# Side-chain swaps in a minibinder for dihydroneopterin aldolase

A phenylalanine on one helix of dihydroneopterin aldolase from Pseudomonadota marks this site, offering an aromatic ring to an 85-residue minibinder. The structures here are computed rather than measured, and every verdict on binding is a prediction drawn from a modeled interface.

Target sequence: MYLHPKLADCRRIFIKNFRLDMEIGAYTHEKNKFQHVLVNIEFWVPLALNTPKNDELEEIVNHDFVRPGIQAIVARGHINLQETLCDAIVDLILQHPLVVATRVSTEKREVYPDCESAGVEVFRFKPE

Starting binder: SPLSPEDQRLAQGFADLFFEAAARGKPEVAFFFLAAFMKAIGGGEAADDFRIPGLSREELRRRIEEYFRENPEARRRYEELRRRQ

Backbone model:
């Protein structure tokens, strides 16, 4: 499998298929109602900073901040664009000082009757 | 399960503090506010779940104190939210 050279000595941490009920969408018929959004998150932390020696939780970057952080994003009110949501989640994850990169996708599963979903995805390295 | 209007206001308040601390480049303080947000939405005791490896509780408290000293409006908002919780 192909791996970006900057990620070679990193641990990949992920949350798969996080189901989120939220207000999202730019059209009038989407206001004041909840839609089902599916979120997928990956992030990378250098192994040198995330390799436990005593099998203790405080030795690692755990993923427990991610779901509450996304809920905090949603708590601020209606979001028009999946790009806005996706970028906000990226910014949340890159706030962790030990994270060096993240991939985030969002998808709305109720947009078109003949599609499973429509979504956006972004990958970003933390600026040096 | 929808939050009550009061719990929704508390959650929004802590979320605002979280984003402000993050925008000011204080991620440790931002995560402190995220723990308070989690409690407001019924997420249980989460204060230590967001620890940054290598940052002691003592050092975190010092950074939170410094943040409030530098941002007294944030302190006032935080204390009001905690009082209502």
């Amino acid at each position: 499998m192909y791996l970006h050279p900057k990620l070679a000595d990193c641990r990949r941490i992920f949350i798969k298929n996080f189901r989120l009920d939220m207000e999202i969408g730019a059209y009038t018929h989407e206001k004041n109602k909840f839609q089902h959004v599916l979120v997928n998150i990956e992030f990378w932390v250098p192994l040198a900073l995330n390799t436990p020696k005593n099998d203790e939780l405080e030795e690692i970057v755990n993923h427990d901040f991610v779901r509450p952080g996304i809920q905090a994003i949603v708590a601020r009110g209606h979001i028009n664009l999946q790009e806005t949501l996706c970028d906000a989640i990226v910014d949340l994850i890159l706030q962790h000082p030990l994270v060096v990169a993240t991939r985030v996708s969002t998808e709305k599963r109720e947009v078109y009757p003949d599609c499973e979903s429509a979504g956006v995805e972004v990958f970003r390295f933390k600026p040096e | 399960s929808p939050l009550s209007p009061e719990d929704q206001r508390l959650a929004q308040g802590f979320a605002d503090l979280f984003f402000e601390a993050a925008a000011r480049g204080k991620p440790e303080v931002a995560f402190f506010f995220l723990a308070a947000f989690m409690k407001a939405i019924g997420g249980g005791e989460a204060a230590d779940d967001f620890r940054i490896p290598g940052l002691s509780r003592e050092e975190l408290r010092r950074r939170i104190e410094e943040y409030f000293r530098e941002n007294p409006e944030a302190r006032r908002r935080y204390e009001e939210l905690r009082r209502r919780q």

That ring is target F65, met by the binder's F31, L34 and F50. Binder helices 1 and 2 cover the neighboring surface, and the following loop reaches toward target E59. All swaps are in the binder, and each mutant is made from the best design so far, the parent sequence.

## A15->I, A22->E, F31->G

A15 and A22 in helix 1 touch target A72 and Q95, respectively, and F31 in helix 2 meets target F65 and H96. Predicted affinity decreases sharply, and no reliable complex emerges. Losing the ring is a plausible cause, though the other swaps may contribute.

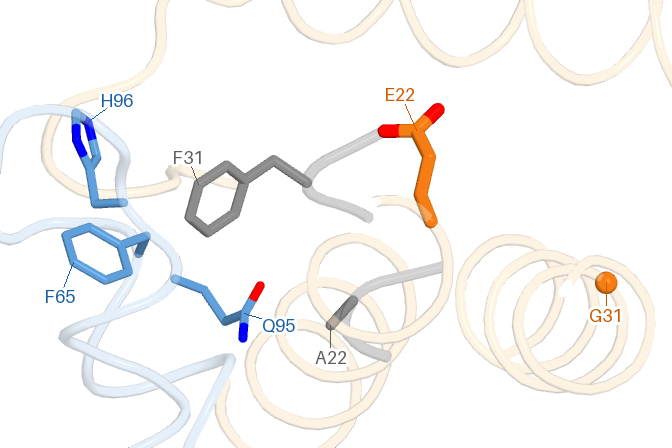
F31->G and A22->E overlaid on the parent pose near target F65, Q95 and H96, with old side chains gray, new ones orange and target residues blue. Throughout, dashed lines are the polar contacts of just the one model drawn; a bond that most other predictions lack is treated as absent in the text.

## F31->Y, I41->Y, D49->N

F31 lies against target F65 and H96, I41 grazes target Q71, and D49 makes a backbone hydrogen bond to target N62, near like-charged D64. The mutant is predicted to be harmless but no better, so it is not kept. Y31 preserves both contacts, suggesting room for a hydroxyl. Y41 engages target Q71, while N49 loses the hydrogen bond.

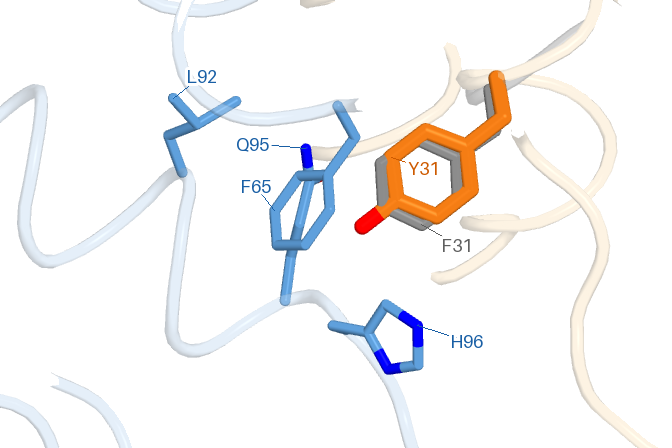
F31->Y beside target F65, L92, Q95 and H96.

## F37->Q, I41->K, P53->W

F37 covers target Q71, A72 and A75, I41 skims Q71, and the loop's P53 nestles among target E59, I60, V61 and L98. These swaps are expected to reduce affinity greatly. The binder's placement becomes uncertain, perhaps because tryptophan is too bulky or helix 2 loses nonpolar surface.

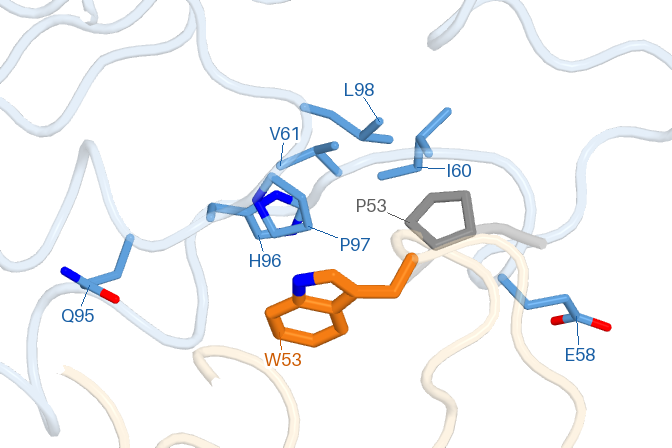
P53->W overlaid on the parent pose near target I60, V61 and L98.

## F19->M, L34->K, I52->V

F19 contacts target A72, I73 and R76; L34 contacts target F65, P68 and G69; I52 contacts target H96 and P97. Binding is predicted to weaken severely, with no dependable pose. I suspect the lysine, which would bring charge onto a nonpolar patch.

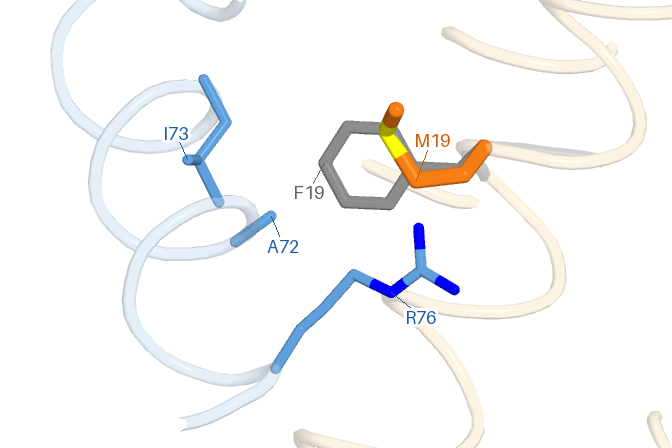
F19->M overlaid on the parent pose near target A72, I73 and R76.

## L34->V, D49->E, P53->K

L34 sits over target P68 and G69, D49 bonds to target N62, and P53 adjoins target I60 and V61. Predicted affinity drops steeply, leaving no trustworthy contacts to read. Valine's shorter reach and the loss of proline's rigidity could both matter.

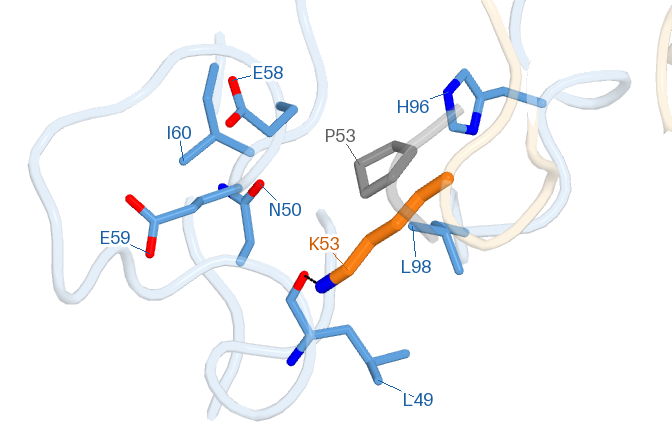
P53->K near target E59, I60 and L98.

## G43->M, E45->D, R51->H

None of these loop residues contacts the target consistently. Predicted affinity increases, and the mutant becomes the parent sequence. M43 reaches target P68, while H51 rests against target E58 and hydrogen-bonds to the backbone of L57, E58 and I60. D45 stays free, so the other two probably help by anchoring the loop.

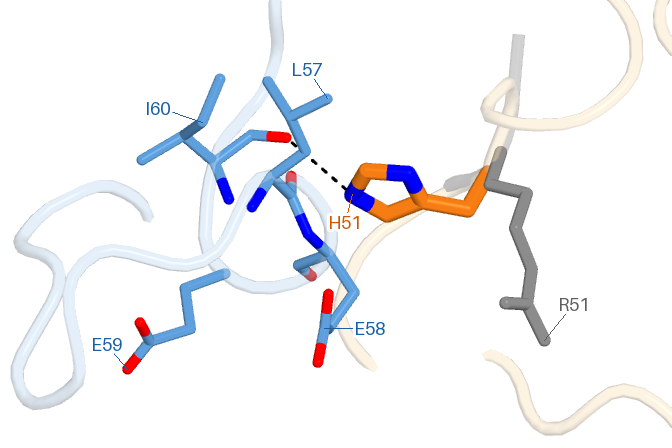
R51->H beside target L57, E58, E59 and I60.

## A22->S, D49->Y, R63->K

A22 touches target Q95, D49 now leans on target L57, and R63 in helix 3 has no steady partner. The swaps are predicted to strengthen binding, and all are carried forward. S22 hydrogen-bonds to target Q95, and Y49 offers target L57 a ring in place of a charge. Either could explain the gain.

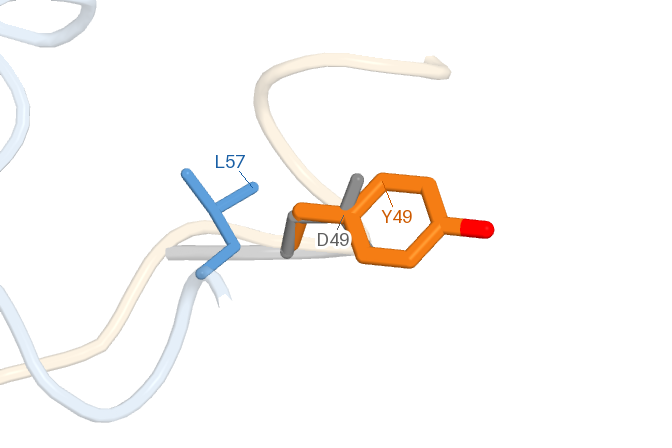
D49->Y beside target L57.

## F19->L, P27->A, A46->P

F19 spans target A72, I73 and R76, P27 meets target Q95, and A46 meets target D64. This combination is predicted to be harmful. A27 keeps its contact, but L19 loses target A72 and P46 leaves target D64, losses that apparently outweigh new contacts along helix 1.

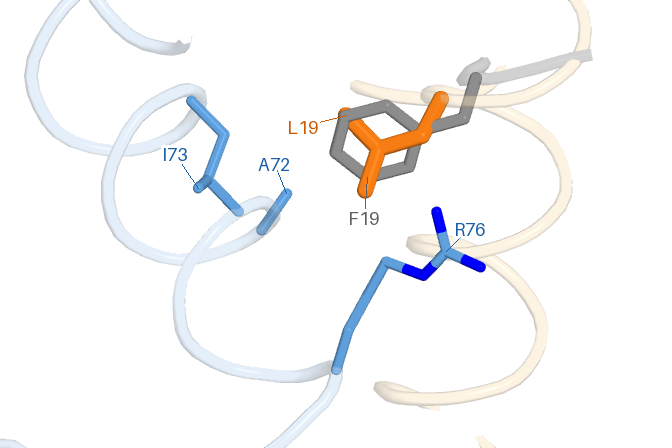
F19->L beside target A72, I73 and R76.

## F18->L, F19->L, F37->N

F18 rests on target L92, F19 on target A72, I73 and R76, and F37 on target P68, Q71 and A72. A large loss of affinity is predicted, without a credible pose. Removing these rings together probably strips away too much hydrophobic surface.

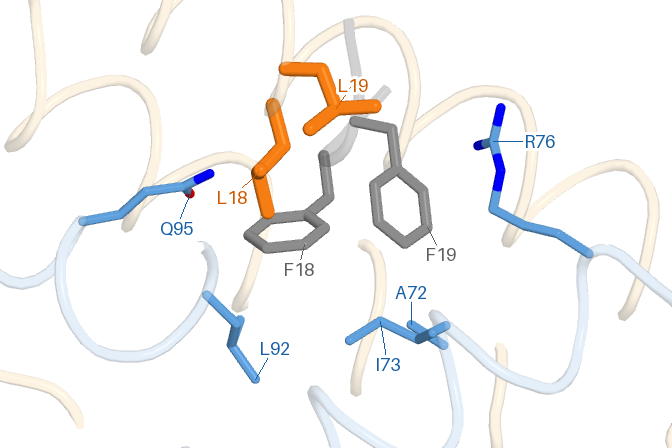
F18->L and F19->L near target A72, I73, R76 and L92.

## F18->Y, A30->I, F37->S

F18 contacts target L92, A30 brushes target Q95, and F37 covers target P68, Q71 and A72. Predicted binding is much weaker, and the complex is poorly defined. Serine likely cannot replace the ring's surface, although added bulk at 18 or 30 may also interfere.

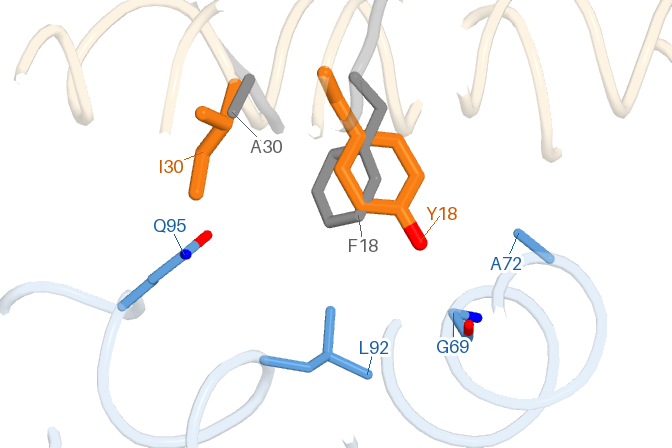
F18->Y and A30->I near target G69, A72, L92 and Q95.

## A15->M, E28->K, H51->Y

A15 lightly touches target A72, E28 meets target P97, and H51 bonds to the backbone of target L57 and E58. Expected affinity falls markedly. No reliable pose remains to explain why, though tyrosine may be unable to reproduce histidine's bonding geometry.

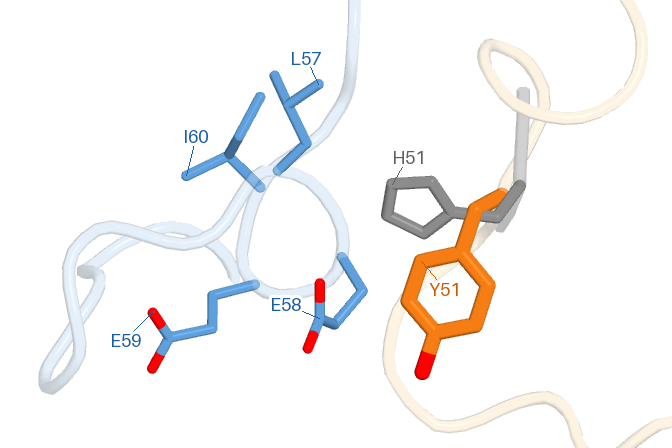
H51->Y near target L57, E58, E59 and I60.

## M38->A, K39->L, R82->L

M38 in helix 2 touches target P68, while K39 and helix 4's R82 lack steady target contacts. The swaps are expected to enhance affinity and join the parent sequence. A38 still meets P68, and the binder's F18, L34 and I41 gain contacts with target A72, P68 and Q71, respectively. The smaller residue may let the helices settle closer, though the leucines could help indirectly.

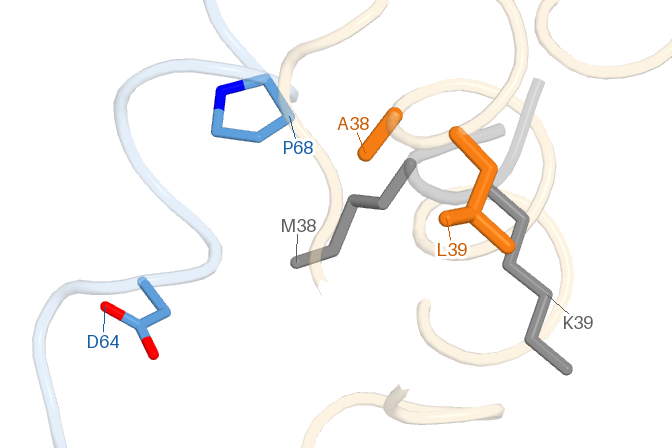
M38->A and K39->L with target D64 and P68.

## S22->L, F31->A, I52->S

S22 hydrogen-bonds to target Q95, F31 contacts target F65, Q95 and H96, and I52 lies against target H96 and P97. Predicted affinity decreases greatly, and the binder finds no convincing position. Shrinking both hydrophobic residues probably uncovers target H96, and leucine cannot supply serine's hydrogen bond.

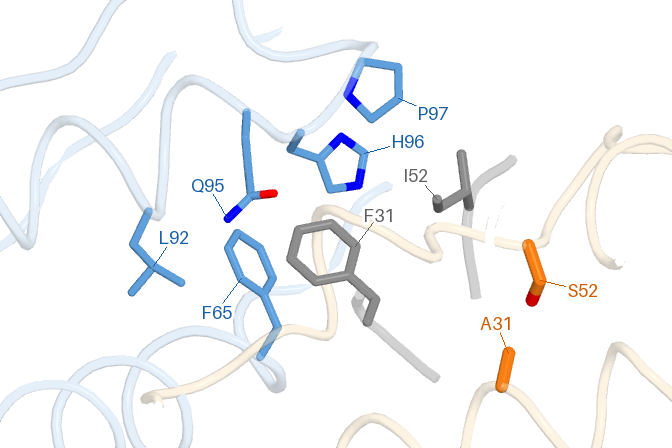
F31->A and I52->S overlaid on the parent pose near target F65, H96 and P97.

## F19->Y, A30->P, I52->F

F19 covers target A72, I73 and R76, A30 grazes target Q95, and I52 meets target H96 and P97. The mutant is predicted to be very harmful to binding. F52 holds its contacts, but Y19 retains only target R76. The hydroxyl may suit that nonpolar patch poorly, and proline may distort helix 2.

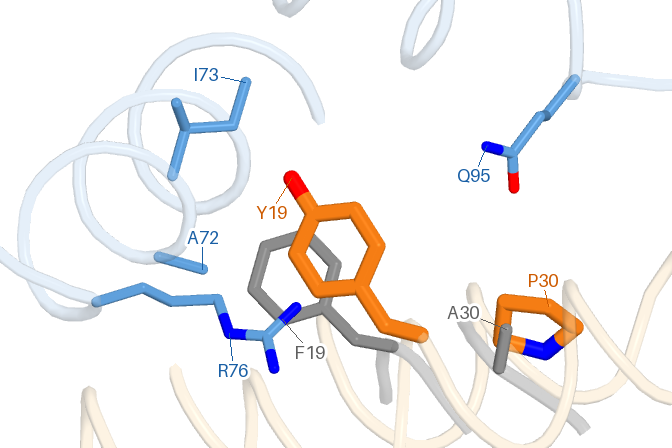
F19->Y and A30->P with target A72, I73, R76 and Q95.

## E28->D, M43->I, P53->I

E28 now only skims target P97, M43 stretches across target R67, P68 and Q71, and P53 fits among target E59, I60, V61 and L98. Predicted affinity decreases. I43 keeps only target P68 and I53 loses target V61, suggesting that branched isoleucine fits both places less well.

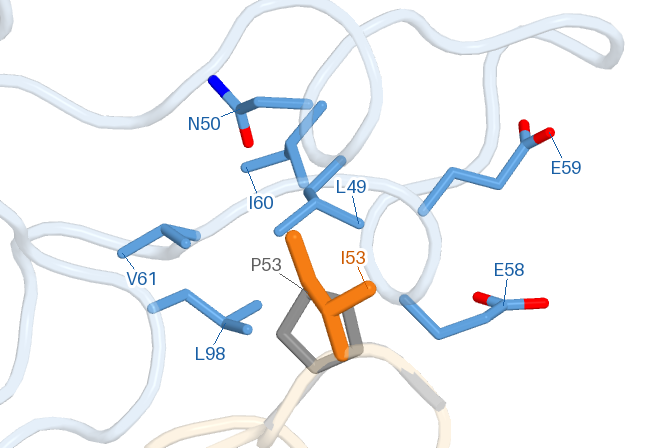
P53->I beside target E59, I60, V61 and L98.

## M43->Q, F50->T, H51->N

M43 lies along target R67, P68 and Q71, F50 against target D64 and F65, and H51 against target E58. These loop swaps are predicted to weaken binding. Q43 hydrogen-bonds to target Q71, but T50 disengages and N51 scarcely reaches E58. The new bond seems insufficient to repay the lost packing.

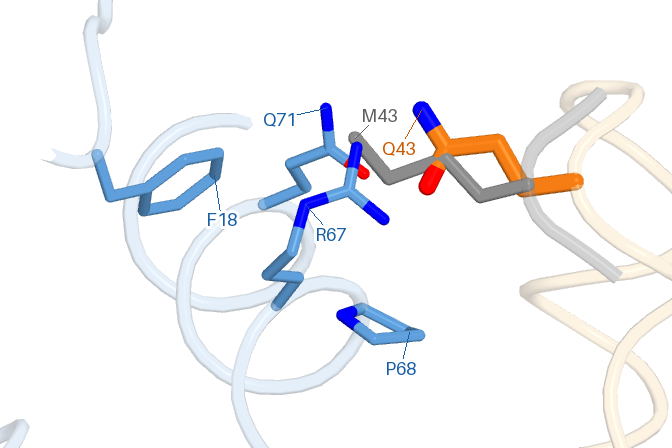
M43->Q beside target R67, P68 and Q71.

## F19->S, M43->D, H51->S

F19 contacts target A72, I73 and R76; M43, target R67, P68 and Q71; H51, target E58. Computed affinity falls sharply. D43 forms a salt bridge with target R67 and S51 bonds to the backbone of target I60, yet S19 merely brushes target R76. Polar gains again appear unable to replace hydrophobic contact.

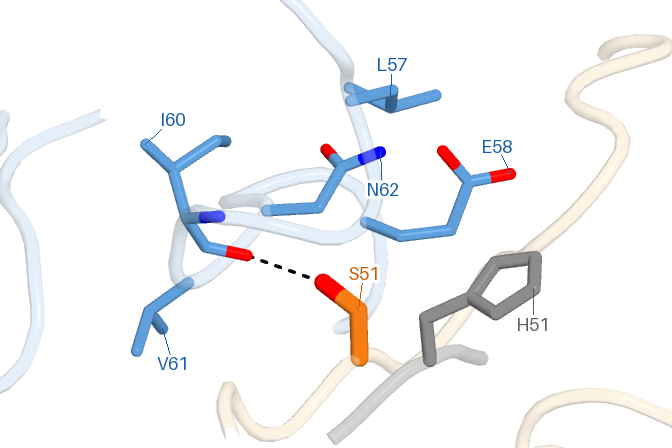
H51->S near target E58, I60 and N62.

## A30->I, F37->H, I41->F

Along helix 2, A30 grazes target Q95, F37 covers target Q71 and A72, and I41 meets Q71. The swaps are expected to reduce affinity severely, and no pose is reliable. Histidine may be too polar here, or the larger neighbors may crowd the helix.

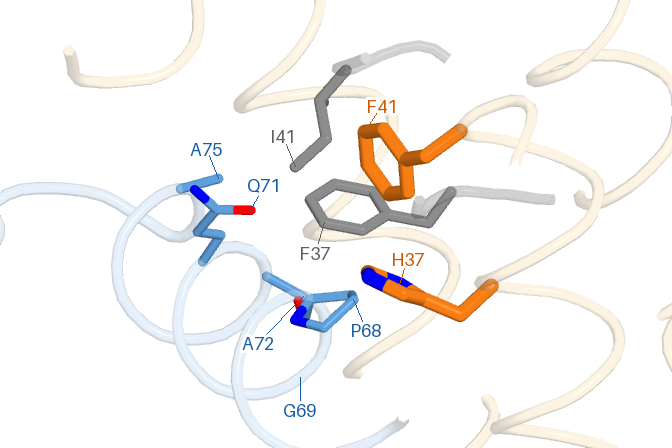
F37->H and I41->F near target P68, Q71, A72 and A75.

## What the target favors

The best design combines A22->S, M38->A, K39->L, G43->M, E45->D, D49->Y, R51->H, R63->K and R82->L. Its interface is confidently modeled, and its predicted binding is far stronger than the starting binder's.

Final binder: SPLSPEDQRLAQGFADLFFEASARGKPEVAFFFLAAFALAIGMGDAADYFHIPGLSREELRRKIEEYFRENPEARRRYEELLRRQ

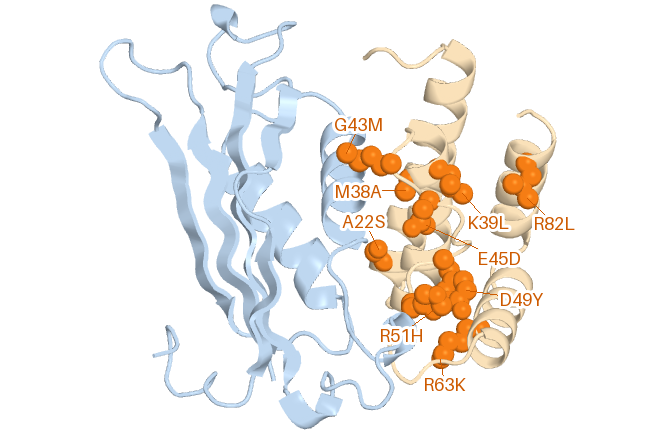
The final complex, with the target pale blue, the binder pale orange and side chains changed from the start as orange spheres.

The predictions favor an aromatic binder face: F18 and F19 over target A72, I73 and L92, F31 and F50 around target F65, and F37 against target Q71 and A72. Tyrosine also appears acceptable at 31. Near target P68 they favor nonpolar L34 beside a small A38, and at target Q95 a small hydrogen-bonding residue such as S22.

In the binder's loop, they favor flexible, hydrophobic M43 across target R67, P68 and Q71, H51 beside target E58, nonpolar I52 on target H96 and P97, and compact P53 against target V61 and L98.

Because the swaps come in groups, these individual preferences remain inferences. Still, the predictions argue against shrinking the rings, putting charge at 34 or proline within helix 2, and trading hydrophobic packing for isolated polar bonds.